# Designing a minibinder against a DUF4351 domain-containing protein

The target is a DUF4351 domain-containing protein from Pseudomonadota, possibly just one domain of it. Its site is a helical surface of leucines and charged side chains.

Target sequence: MQGRIEGEQRGIIKGEAYALQRLLQKRFGPLSEDLLARLQTARVDELELWLDRALDADTLAGVFAQ

The starting design, an 81-residue minibinder: SNYAEFYEIAKAVIRIAARIFSEEDDDEDPEERKKRARKLLEKFIDFAKDPPPDDVEELLEELEKDGGNPSEVKDVIKERL

Folding the sequences together gives this model.
């Protein structure tokens, strides 16, 4: 991971995290501040995993489970 | 509208899938990478219930300009429609 290039990629990743946030809010209602912070600092692998789960999980806890 | 909201989520899903299709990682099996991306797209198509019409074509054209790999995304979407 490279510093300044990471900053630009993080901007793209923040757009993807915002879309995930909106999907979760639509399915499960308001998110806690802790979950919002996790989304704002998410890595690409986390966003892929959580988005995959958000499309078919029954509960919010199921999205973020280990 | 409801469709405008789904469009933003669809853009995120399609962009992530196209990135997975185009990434090269010496340690990851390319076939498992393709399965992950395909499965993500299929889940979104099932979630959306209705295929988005012209908006998907515009998004795929944007992804081509950004250097993603939209052809496999197009194939998955067409298969499910």
């Amino acid at each position: 991971m490279q510093g300044r290039i990471e900053g630009e990629q993080r901007g793209i990743i923040k757009g993807e995290a915002y879309a995930l946030q909106r999907l979760l809010q639509k399915r499960f209602g308001p998110l806690s501040e802790d979950l919002l912070a996790r989304l704002q600092t998410a890595r690409v692998d986390e966003l892929e995993l959580w988005l995959d789960r958000a499309l078919d999980a029954d509960t919010l806890a199921g999205v973020f489970a280990q | 509208s409801n469709y405008a909201e789904f469009y933003e989520i669809a853009k995120a899903v399609i962009r992530i899938a196209a990135r997975i299709f185009s990434e090269e990682d010496d340690d990851e099996d390319p076939e498992e990478r393709k399965k992950r991306a395909r499965k993500l797209l299929e889940k979104f198509i099932d979630f959306a219930k209705d295929p988005p019409p012209d908006d998907v074509e515009e998004l795929l054209e944007e992804l081509e300009k950004d250097g993603g790999n939209p052809s496999e995304v197009k194939d998955v979407i067409k298969e499910r429609l």

The binder meets the site with its first two helices. Structures and outcomes here are computed rather than measured, with each edit's effect deduced from how favorable the modelled interface looks. Each variant is made from, and compared with, the best design so far, called the template. Its edits carry forward only if it becomes the new template.

## The contact faces of helices 1 and 2

Q: What do E5D in helix 1 and L40W in helix 2 do together?

A: The pair is predicted to weaken binding. In the template, binder Glu5 forms a salt bridge with target Lys26, and binder Leu40 rests against target Leu51 and Asp52. The variant cannot be placed reliably on the target. Tryptophan may be too bulky here, though neither edit is tested alone.

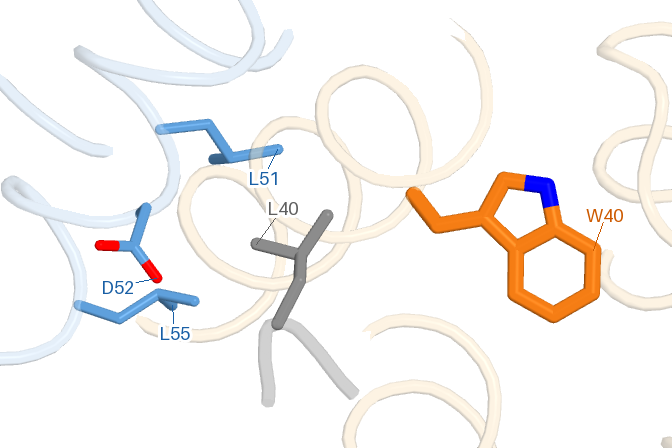
L40W overlaid on the template's pose near target Leu51, Asp52 and Leu55, with the old side chain gray, the new orange and target residues blue. Each close-up shows one of several predicted models, with close polar atoms joined by dashes; some don't hold up in repeat predictions, and the text doesn't count them.

Q: How does a variant with E5Q, F6M and F44Q fare?

A: Weaker binding is predicted, and its position on the target is uncertain. The edits remove the charge facing target Lys26 and the ring of binder Phe44 that covers target Leu55. Either loss could matter, as could replacing binder Phe6, although it has no consistent target contact.

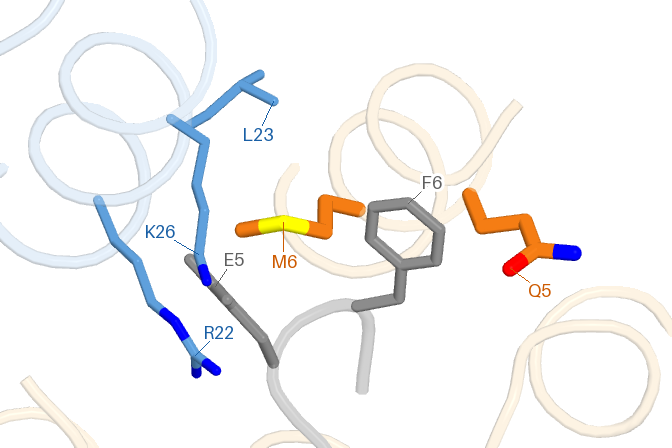
F6M and E5Q beside target Arg22, Leu23 and Lys26.

Q: What about E8Q, I16M and I20V, all in helix 1?

A: Together they are predicted to weaken binding. Binder Glu8 only grazes target Ala19 and Arg22, while binder Ile16 and Ile20 lie against target Glu16 and Glu48 respectively. No dependable complex emerges to show which change matters.

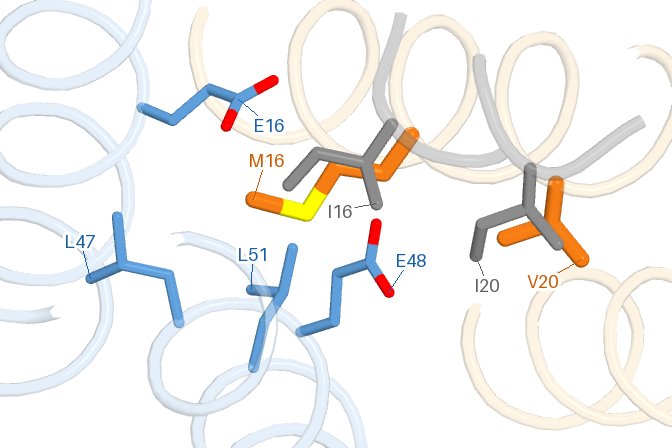
I16M and I20V with target Glu16, Leu47, Glu48 and Leu51.

Q: What happens with I16R alone?

A: It is predicted to strengthen binding greatly, and the variant becomes the template. Where isoleucine lay against target Glu16, binder Arg16 lies along target Glu48 and Leu51 and forms salt bridges with Glu48 and Asp52. Arginine probably suits this spot because its long stem covers the leucine while its positive tip reaches both acids.

Other contacts shift too. Binder Ile9, Arg19 and Phe47 gain contacts with target Arg22, Glu48 and Lys26 respectively. Binder Val13 leaves target Leu51, and binder Ile20 and Arg36 let go of target Glu48.

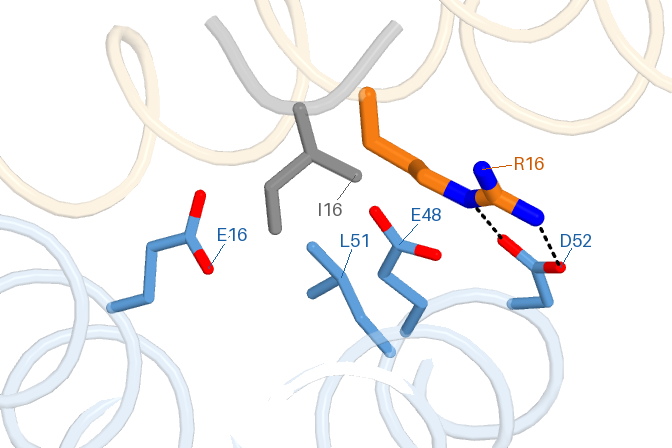
I16R among target Glu16, Glu48, Leu51 and Asp52.

## In and around the hydrophobic patch

Q: What follows from combining F47I, L59M and I77V?

A: The combination is predicted to weaken binding sharply. Binder Phe47, in helix 2, nestles among target Leu23, Lys26, Arg27 and Leu55, whereas binder Leu59 and Ile77, in helices 3 and 4, make no lasting target contact. The variant's placement is unresolved, but the lost ring is a plausible cause.

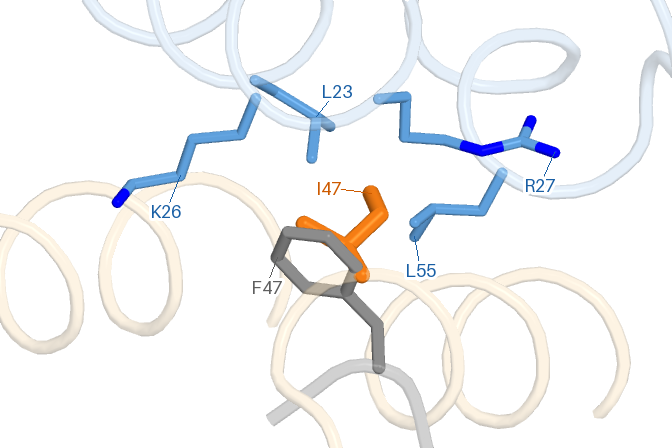
F47I overlaid on the template's pose, with target Leu23, Lys26, Arg27 and Leu55.

Q: How do I9F and R15M in helix 1 affect the design?

A: Predicted binding weakens greatly. Binder Ile9 fits against target Arg22, Leu23 and Lys26, and binder Arg15 touches target Ile12 and pairs with target Glu16. The new contacts are uncertain: phenylalanine may crowd a snug space, and methionine cannot keep the salt bridge.

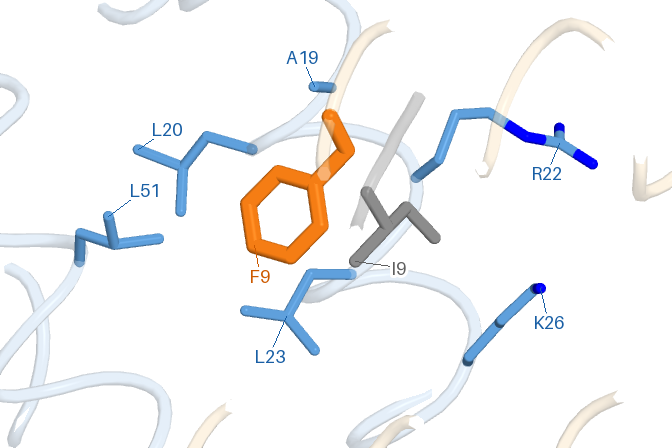
I9F with nearby target residues including Ala19, Arg22, Leu23 and Lys26.

Q: What does F47I do by itself?

A: This single edit is predicted to weaken binding severely, leaving no trustworthy arrangement of the complex. Isoleucine is hydrophobic too, but its short, branched side chain probably cannot span target Leu23, Lys26, Arg27 and Leu55 as the flat ring does.

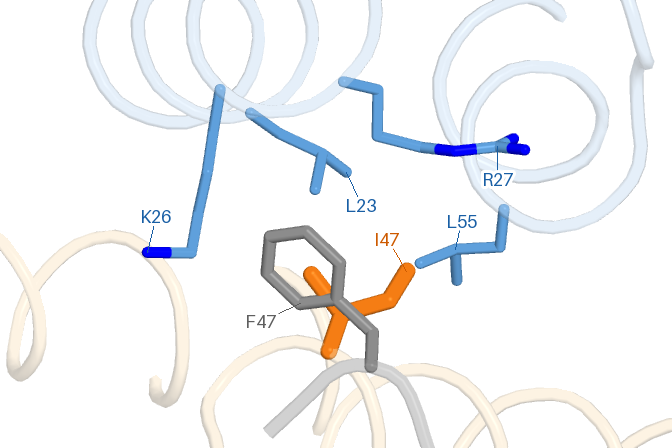
F47I facing target Leu23, Lys26, Arg27 and Leu55.

Q: And if F47I comes with E8A and L40P?

A: Far weaker binding is predicted, with no settled docking position. In the template, binder Glu8 brushes target Ala19, and binder Leu40 only skims target Leu51, Asp52 and Leu55. Proline may distort helix 2, but F47I alone could account for the result.

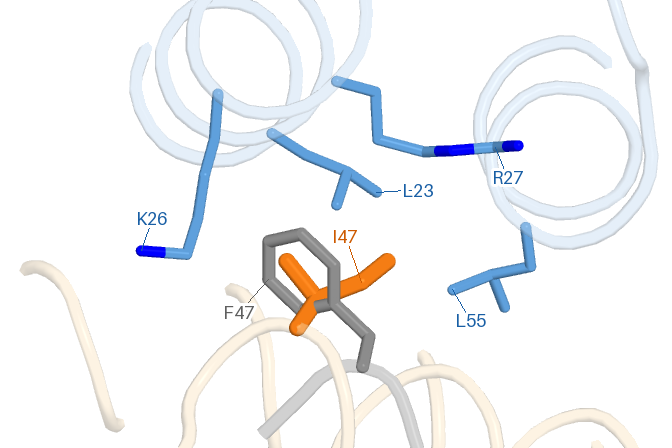
F47I in this variant, with target Leu23, Lys26, Arg27 and Leu55.

Q: What is the effect of L40F with F44V?

A: These edits are predicted to weaken binding substantially. They enlarge binder Leu40, a marginal contact, and shrink binder Phe44, which leans on target Leu55 one turn along helix 2. With no reliable structure, one can only infer that a ring at 40 does not make up for the ring at 44.

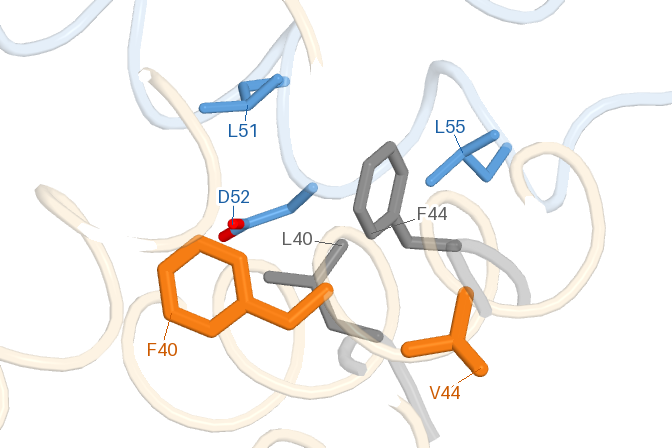
L40F and F44V overlaid on the template's pose, near target Leu51, Asp52 and Leu55.

Q: How does A10L in helix 1 turn out?

A: A large weakening of binding is predicted. Binder Ala10 has no regular target contact and the variant's placement is unclear, so contacts do not explain this. Leucine might disturb the binder's own packing.

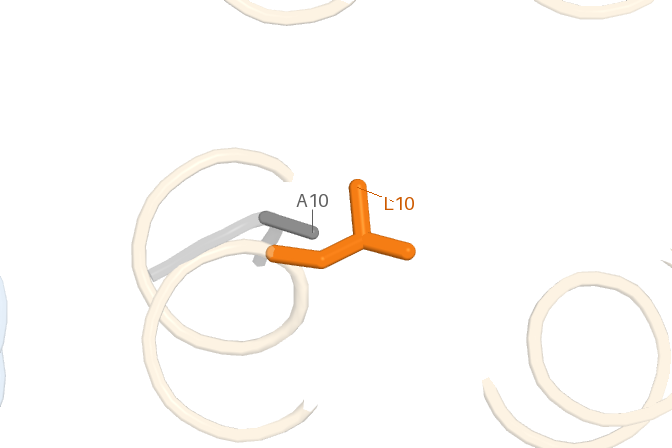
A10L, with no target residue close enough to be drawn.

## Opposite the target's acidic stretch

Q: What does R16E do to the template?

A: It is predicted to weaken binding greatly. Binder Arg16 pairs with target Glu48 and Asp52, and a glutamate would probably repel both, although no credible complex is obtained to show it.

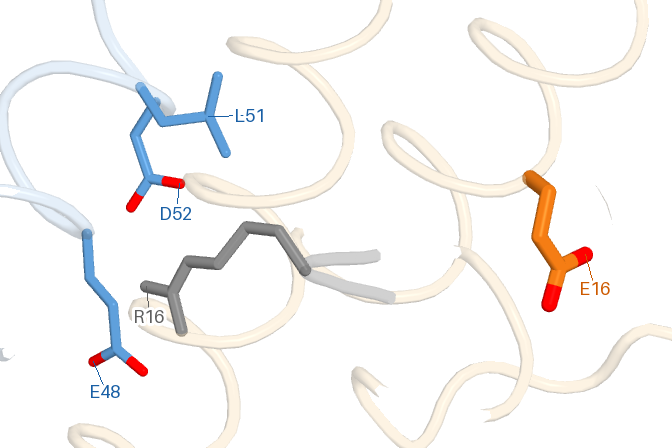
R16E overlaid on the template's pose, beside target Glu48, Leu51 and Asp52.

Q: What about the uncharged alternative, R16N?

A: Predicted binding is again much weaker, and the binder's position is in doubt. Asparagine lacks the charge to pair with target Glu48 and Asp52 and the long stem to cover target Leu51. Polarity alone seems insufficient.

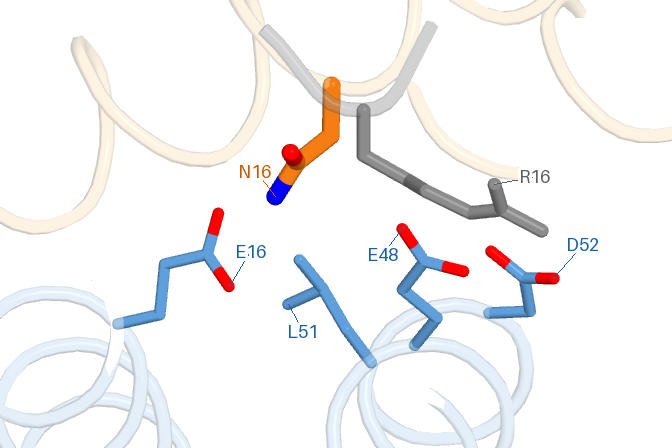
R16N overlaid on the template's pose, with target Glu16, Glu48, Leu51 and Asp52.

Q: What comes of I20V, one turn further along helix 1?

A: The edit is predicted to weaken binding markedly. Binder Ile20 makes only glancing contact with target Asp52, and valine, one carbon smaller, keeps no steady contact. So small a difference does not explain so large an effect.

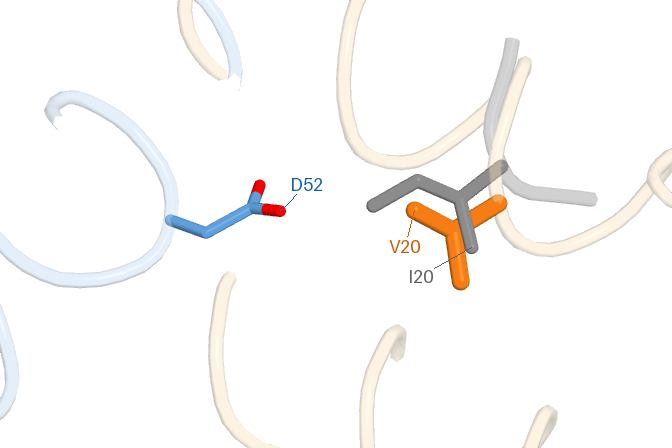
I20V near target Asp52.

## Opposite the target's basic residues

Q: How does F47M compare with the template?

A: It is predicted to bind far more weakly. Binder Met47 still meets target Leu23, Lys26 and Leu55 but misses Arg27. Binder Leu40 gains packing against target Leu55, while binder Phe44 loses it and binder Lys43 stops pressing against target Asp56. Taken with F47I, this suggests that the ring's breadth and rigidity matter.

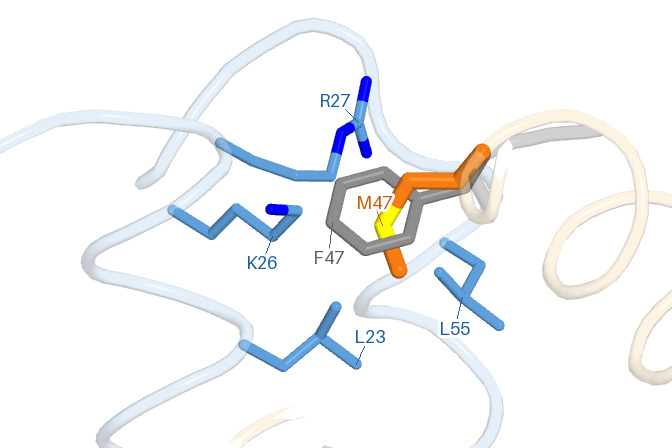
F47M among target Leu23, Lys26, Arg27 and Leu55.

Q: What does E5N change?

A: It is predicted to weaken binding considerably. Binder Glu5 lies against target Arg22 and Lys26, in this template forming a salt bridge with Arg22. Asparagine makes just a hydrogen bond to that arginine, suggesting that this positive patch prefers a negative partner.

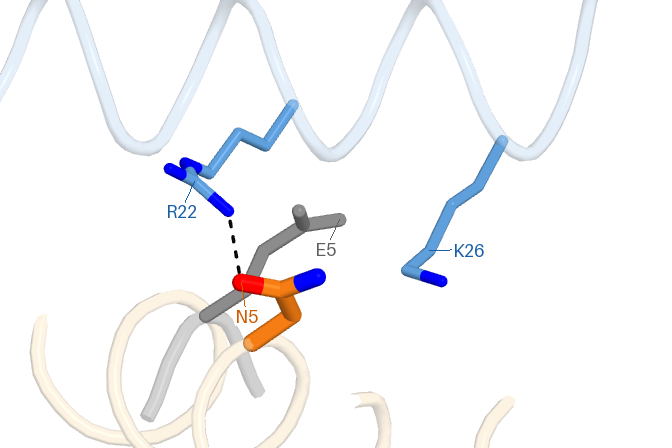
E5N beside target Arg22 and Lys26.

Q: What happens when E5D, F6W and K39R come together?

A: They are predicted to strengthen binding, and all three enter the template. Binder Asp5 forms salt bridges with both target Arg22 and Lys26. Two positions that lacked steady contacts join in: binder Trp6 rests on target Lys26, and binder Arg39, in helix 2, pairs with target Asp56. Added charge pairing and a larger ring could both help, but no single edit can be credited.

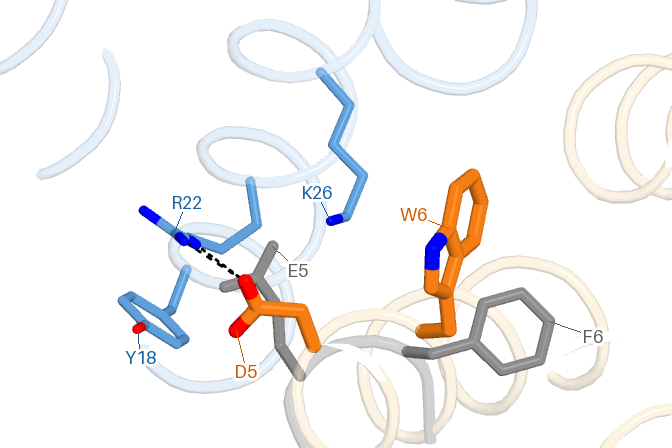
E5D and F6W with target Tyr18, Arg22 and Lys26.

## The rim of the interface and beyond

Q: What do K43R in helix 2 and D50G in a loop do?

A: Stronger binding is predicted, making this variant the template. Binder Arg43 keeps the lysine's packing against target Leu55 and its salt bridge with target Asp56, and adds a hydrogen bond to the Leu55 backbone. Binder Arg39 also settles against target Asp56, while binder Arg15 and Arg19 lose their salt bridges to target Glu16. Arginine's extra hydrogen-bond donors may explain the gain, but binder Gly50 could contribute despite having no stable target contact.

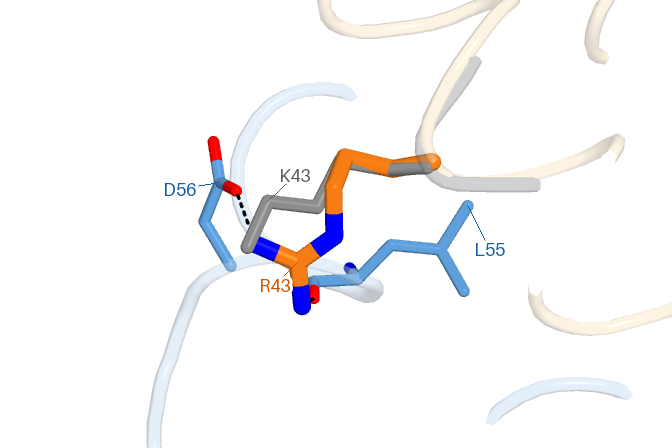
K43R beside target Leu55 and Asp56.

Q: What is the effect of K65E in helix 3?

A: This charge reversal is predicted to weaken binding. Neither side chain makes a sustained target contact, and binder Arg19 even regains its salt bridge with target Glu16, so the contacts leave the result unexplained.

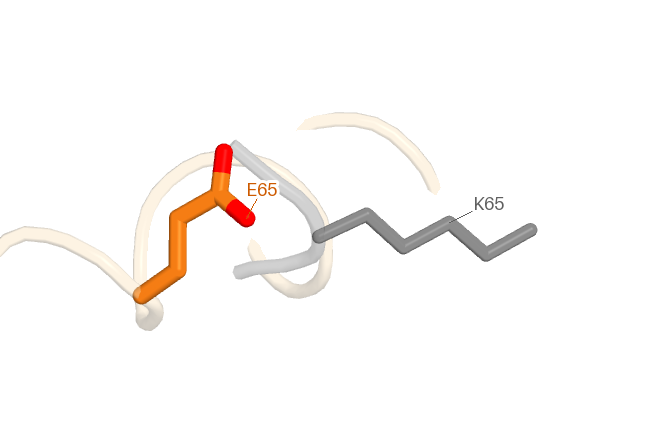
K65E, with the template overlaid on the variant's pose and no target residue near enough to draw.

## The interface as a whole

The best design carries E5D, F6W, I16R, K39R, K43R and D50G. Its interface is modelled with confidence, and it is predicted to bind far more strongly than the starting design.

Final sequence: SNYADWYEIAKAVIRRAARIFSEEDDDEDPEERKKRARRLLERFIDFAKGPPPDDVEELLEELEKDGGNPSEVKDVIKERL

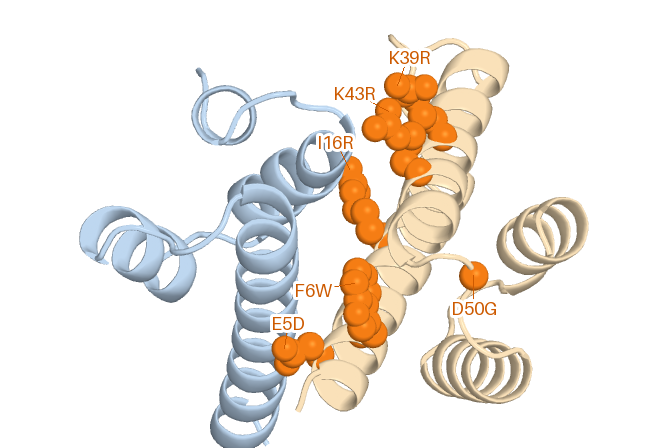
The final complex, with the target pale blue, the binder pale orange and side chains that differ from the start as orange spheres.

The predictions favor a hydrophobic center flanked by complementary charges. In the center, binder Ile9, Phe44 and Phe47 cover target Leu23 and Leu55 between them, with phenylalanine preferred at 47. Facing target Glu48 and Asp52, arginine at binder position 16 gives the clearest predicted gain, and binder Arg19 and Arg36 add further salt bridges. Arginines at binder positions 39 and 43 suit target Asp56, although each arrives alongside other edits. Facing target Arg22 and Lys26, the predictions favor an acid at binder position 5, possibly helped by tryptophan at 6.

They disfavor glutamate or asparagine at binder position 16, a neutral amide at 5, and isoleucine or methionine at 47. Changes at binder positions 9, 15, 40 and 44 appear only in combinations with weaker predicted binding, so they call for caution. A10L, I20V and K65E are also disfavored, showing that a position with little or no target contact is not necessarily free to change.